The target is a thioesterase domain-containing protein from Stappiaceae.

Target sequence: MSEIPTHTENGNTLSLGALPKAAFATLSGLDIFERMMAGELPAPPIMVHSNIRMKEFSEGRAVFTGLPAREFLNPLGTVHGGWISTLIDTALSCAVHTTLQPGEFYTTTTLNVNMVRPLLETSGEVICEGRIVHRGSRLATTEGELRDANGKLIAHGTVSCMILKPS

Starting minibinder sequence: GEAERSIEEIAREVFADFLDDPRIDYRTLLRAFDASAGFMSPEEKEEQLRAKDVFVELYERYGRNMTREEFLRL

This is the structural model for those sequences.
Amino acid sequence: MSEIPTHTENGNTLSLGALPKAAFATLSGLDIFERMMAGELPAPPIMVHSNIRMKEFSEGRAVFTGLPAREFLNPLGTVHGGWISTLIDTALSCAVHTTLQPGEFYTTTTLNVNMVRPLLETSGEVICEGRIVHRGSRLATTEGELRDANGKLIAHGTVSCMILKPS
Amino acid sequence: GEAERSIEEIAREVFADFLDDPRIDYRTLLRAFDASAGFMSPEEKEEQLRAKDVFVELYERYGRNMTREEFLRL
Repeated sequence: MSEIPTHTENGNTLSLGALPKAAFATLSGLDIFERMMAGELPAPPIMVHSNIRMKEFSEGRAVFTGLPAREFLNPLGTVHGGWISTLIDTALSCAVHTTLQPGEFYTTTTLNVNMVRPLLETSGEVICEGRIVHRGSRLATTEGELRDANGKLIAHGTVSCMILKPS
Repeated sequence: GEAERSIEEIAREVFADFLDDPRIDYRTLLRAFDASAGFMSPEEKEEQLRAKDVFVELYERYGRNMTREEFLRL
């Protein structure tokens, strides 16, 4: 008997996996996040594999934390830009997710990341905030920033998404 | 028919949002139509890609030379 993959956050144990399609059909984006944090819906495995955690969310805004690790280093010993980009993609795209109505899906269509300062394995927990800039019926754009524990800007970026309304 | 109204509705909604958000450029939006179609059933994919064709016609005719509100009155 294999064990179901799990993840513990804020004292709660979460299952890992893709969200069932029915959740998008029946729940708002905020409801999905609330149920995910309550362990009622699976959390995406990339969060565990990348040391990324949801900290806060509200309509149009999402905040994630990330913890650098030696597994994320580039050959020069700084944190890989791909990990930084994963965290920015997550926070800025989830800001769109928080605006979804039942029956809506979304897909990220553009991710732009500007790296400003290097990040080290020892930099400690970083914080990335994503915010809606514009949310139309079918298109959304977000922006946001990744900062280290001292508030210094590490990277910033933008995301655009198409909102999908399958029949 | 019903399918053609749905296609035109999608394209017009995307175009209205495009007019209202200067951060979204035309080529980005063409890629978005293509990328989003990959999440769809074959019927939905055809609808989305035909909506892309209508969107292209709207852009060729109007560009960004009007507001969202002006477009919606057409």

Every structure described here, and every gain, loss or lack of change in binding, is a computational estimate rather than a measurement.

## M40L

What happens when Met40, in a binder loop, becomes leucine? Predicted binding is improved. The methionine only grazes target Leu164, whereas leucine rests against target Pro166. A branched, less flexible side chain may settle more readily on the proline ring. This mutant becomes the reference, the design on which further substitutions are made and judged.

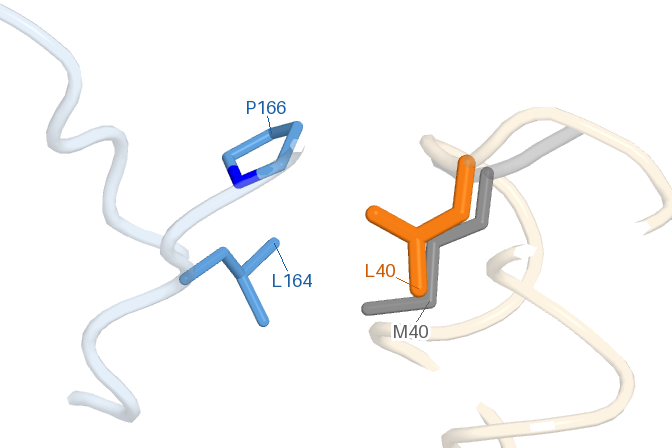
M40L with target Leu164 and Pro166, showing the old side chain in gray, the new one in orange and target residues in blue. In every panel, a dashed line is a polar contact in that particular model; some don't hold up in repeat predictions, and the text doesn't count them.

## F33V

Can valine stand in for Phe33 in the binder's second helix? F33V is expected to reduce affinity sharply. The phenylalanine lies against target Met162, and valine is probably too short to replace that ring. The mutant cannot be placed reliably on the target, so its contacts are unknown. Phe33 stays.

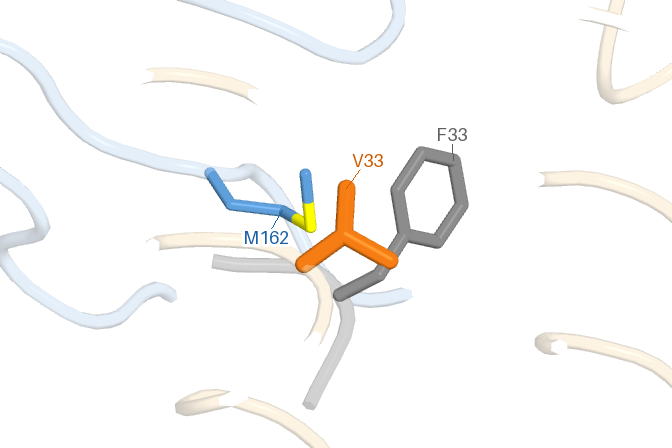
F33V with target Met162.

## A35L

How does A35L, on the same helix, fare? It improves predicted binding. Binder Ala35 has no consistent partner, but leucine reaches target Thr109. The extra buried surface seems to outweigh contacts lost elsewhere, between binder Arg23 and target Thr141 and between binder Phe39 and target Leu164. The reference now carries M40L+A35L.

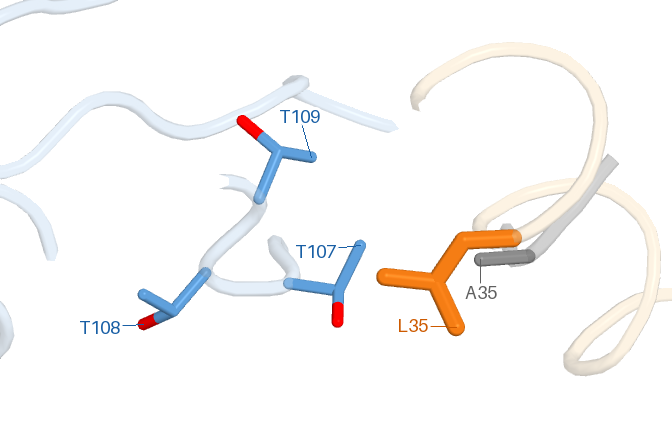
A35L beside target Thr107, Thr108 and Thr109.

## L40M

With Leu35 present, what if binder position 40 returns to methionine? Predicted binding is reduced. Leucine touches target Leu164 and Pro166 here, while methionine keeps only Leu164. Binder Ser36 also loses target Met162, and binder Glu44 loses its hydrogen bond to the backbone of target Ser167. Leu40 may help seat this whole region, and it is retained.

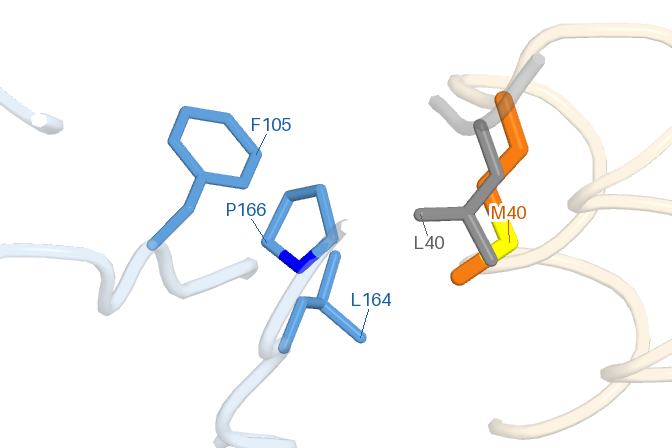
L40M with target Phe105, Leu164 and Pro166.

## E13K

What does reversing a charge in the first helix do? E13K is expected to reduce affinity. Binder Glu13 hydrogen-bonds to target Ser137 and forms a salt bridge with target Arg138. Lysine still touches Ser137, but loses both polar interactions and brings a positive charge near target Lys165, where repulsion is likely. The reference keeps Glu13.

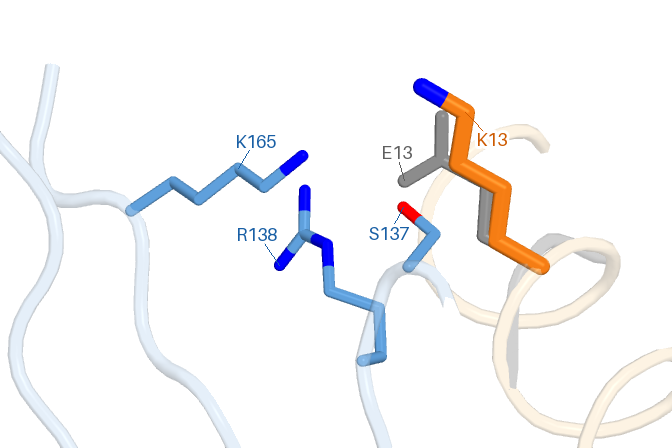
E13K with target Ser137, Arg138 and Lys165.

## S36K

And lysine in place of Ser36, in the binder's second helix? Predicted binding is greatly reduced. The small serine sits against target Met162 and Leu164, a nonpolar patch that probably has little room for a long, charged side chain. No trustworthy bound arrangement emerges to confirm this, and the substitution is dropped.

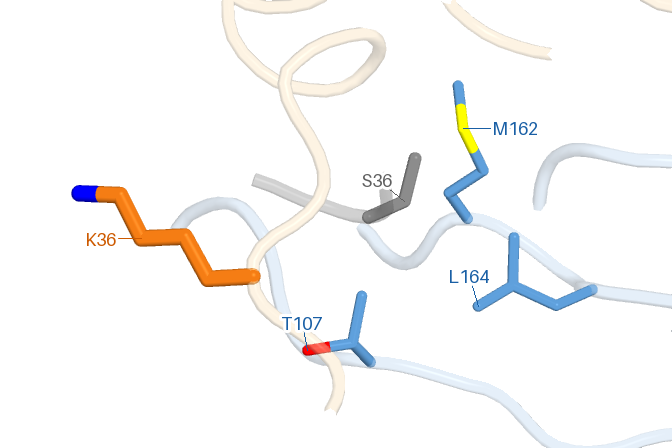
S36K, overlaid on the earlier design's pose, with target Thr107, Met162 and Leu164.

## D17T

Does it matter if Asp17, in the binder's first helix, becomes threonine? A large reduction in affinity is expected. Aspartate nestles against target Gly136 and Leu139 and hydrogen-bonds to the backbone of target Ser137, Arg138 and Leu139. A carboxylate is well suited to gathering backbone NH groups in a loop, which neutral, branched threonine probably cannot match. The mutant's placement is uncertain, and Asp17 remains.

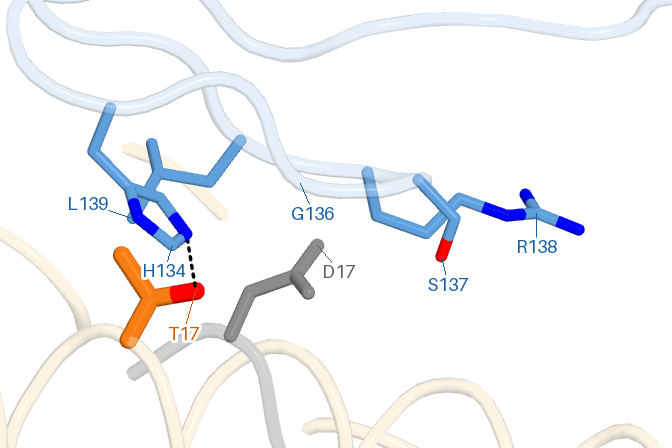
D17T with target His134 and Gly136 through Leu139.

## I10K+D17Y

What comes of pairing I10K and D17Y in that helix? Together they strongly reduce predicted binding. In the reference, binder Ile10 leans on target Arg138 while binder Asp17 holds the adjoining target backbone. Lysine could repel the arginine, and tyrosine removes the carboxylate. The mutant has no dependable bound model, so the blame cannot be divided, though D17T suggests that losing aspartate could be enough. Neither substitution is kept.

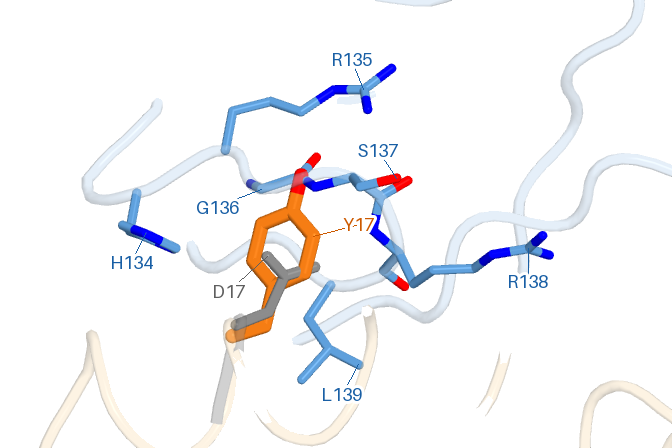
D17Y, overlaid on the earlier design's pose, with target His134 through Leu139.

## A32L+F39L

How do two new leucines in the second helix, A32L+F39L, compare with the reference? Predicted binding is reduced. Binder Ala32 touches target Thr109, and leucine there adds target Cys161 and Met162. Binder Leu39 keeps the phenylalanine's contact with target Thr107 and adds Leu164, while binder Asp20 comes against target His134. These gains do not explain the decline, and the pair is set aside.

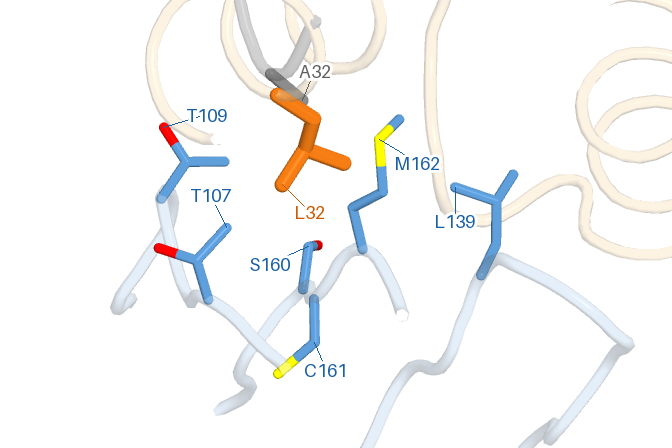
A32L with target Thr107, Thr109, Leu139, Ser160, Cys161 and Met162.

## D21R

What if Asp21, in a binder loop, becomes arginine? Predicted binding is essentially unchanged. Aspartate touches target His134 and hydrogen-bonds to target Thr141, whereas arginine finds no lasting partner. Its neighbours may compensate: binder Asp20 and Pro22 now lie against His134, and the Pro22 backbone hydrogen-bonds to Thr141. The reference keeps Asp21.

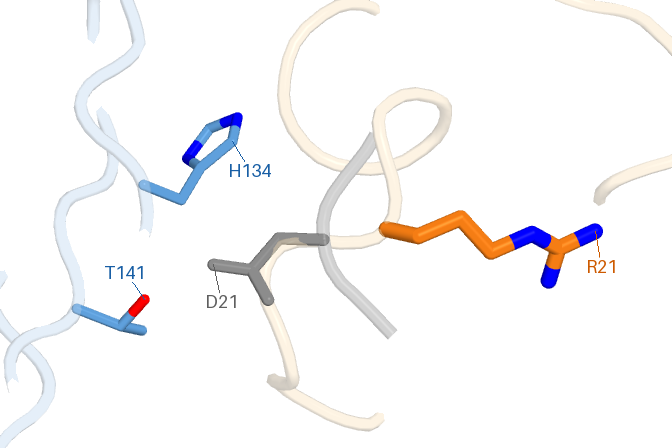
D21R with target His134 and Thr141.

## L29V+F39L

What happens when F39L comes with L29V, also in the second helix? This pair is expected to enhance affinity. Binder Val29 only brushes target Leu139, on which Leu29 rests, and binder Leu39 preserves the contact with target Thr107. Binder Ala32 gains target Met162. Smaller side chains might let the helix settle differently, but neither substitution can be credited alone. Both join the reference.

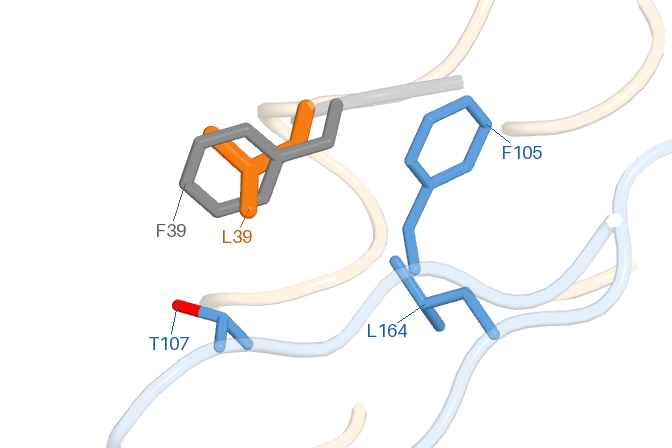
F39L with target Phe105, Thr107 and Leu164.

## E13R

Does arginine behave differently from lysine at binder position 13? E13R also reduces predicted binding. Glutamate's hydrogen bond to target Ser137 and salt bridge with target Arg138 disappear, and the new positive charge sits near target Arg138 and Lys165. Both mutants point to a preference for an acidic side chain here, so Glu13 stays.

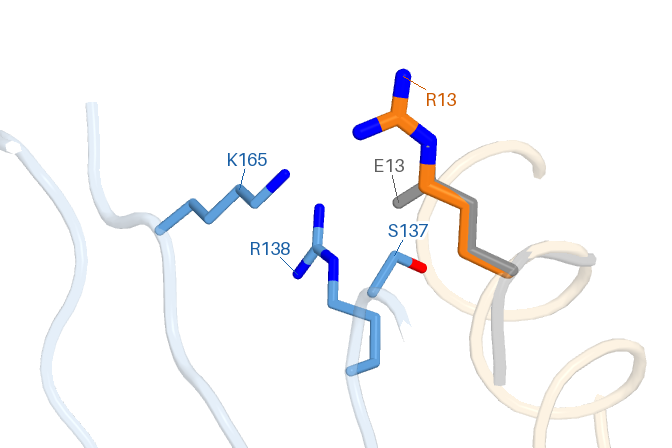
E13R with target Ser137, Arg138 and Lys165.

## S36Y

How does an aromatic ring suit binder position 36? S36Y is expected to reduce affinity severely. Tyrosine touches target Met162 and Leu164, as serine does, but other contacts vanish: binder Glu13's hydrogen bond to target Ser137, binder Leu39 on target Thr107, and binder Glu44 on target Pro166. Taken with S36K, this suggests that bulk here shifts the binder out of position. Serine is retained.

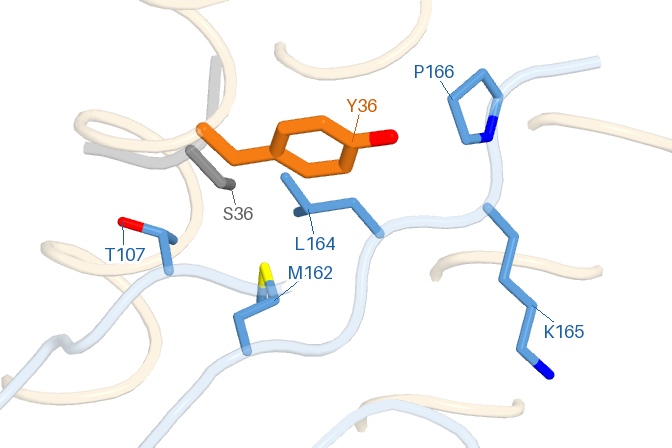
S36Y with target Thr107, Met162, Leu164, Lys165 and Pro166.

## R23L

What follows from replacing the binder's loop residue Arg23 with leucine? Predicted binding stays about the same. Arginine touches target Val133, and leucine adds target Thr141 and Thr158, while binder Pro22 gains target Val133 and His134. Why the added packing brings no benefit is unclear. The substitution is not carried forward.

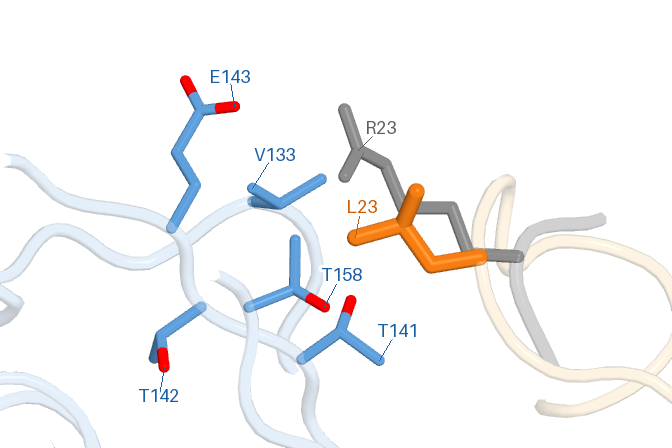
R23L with target Val133, Thr141, Thr142, Glu143 and Thr158.

## I24Q+A32V

And I24Q in that loop, combined with A32V in the second helix? Predicted binding is reduced by a wide margin. Binder Ile24 lies against target Leu139 and Thr141, whereas glutamine only hydrogen-bonds to Thr141. Valine at binder position 32 keeps target Met162 but trades Thr109 for Ser160 and Cys161, and binder Val29 now meets target Leu139. Lost nonpolar packing, crowding at position 32, or both could be responsible. The reference stands.

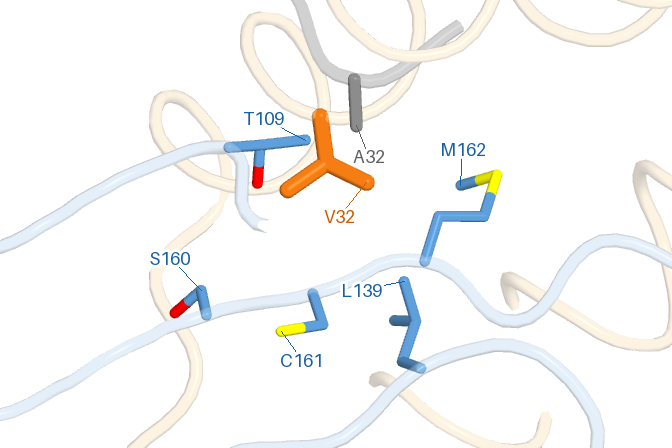
A32V with target Thr109, Leu139, Ser160, Cys161 and Met162.

## What the predictions favor

The highest-ranked design carries L29V+A35L+F39L+M40L, and its predicted binding is greatly improved over the start.

Final sequence: GEAERSIEEIAREVFADFLDDPRIDYRTVLRAFDLSAGLLSPEEKEEQLRAKDVFVELYERYGRNMTREEFLRL

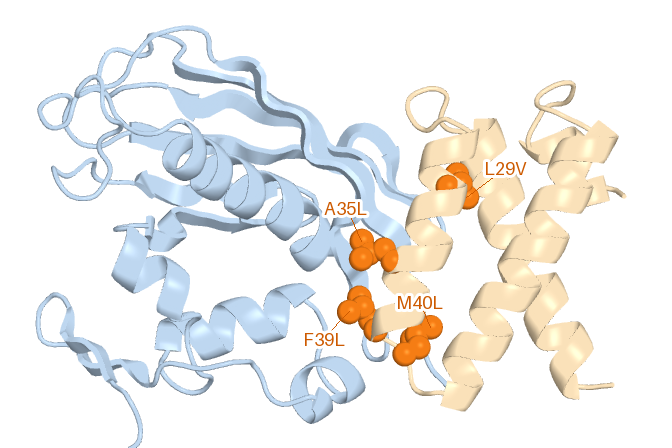
The final complex, with the target in pale blue, the binder in pale orange and side chains that differ from the start as orange spheres.

Around the target loop containing Ser137 and Arg138, the predictions favor acidic binder residues: Asp17 to hydrogen-bond with the backbone, and Glu13 to pair with the arginine. Binder Ile10, Val14 and Ile24 supply nonpolar packing around target Arg138 and Leu139, although none is varied alone.

Across the target's strands, they favor hydrophobic side chains of fitting size, with binder Phe33 on target Met162 and binder Leu35 on target Thr109. Leucine is preferred to methionine at binder position 40, and Val29 and Leu39 are supported as a pair. Binder positions 21 and 23 tolerate the substitutions tried.

The predictions argue against a positive charge at binder position 13, replacing Asp17, or shrinking Phe33. They also favor keeping binder Ser36 small, and possibly Ala32, where the second helix lies against the target's strands.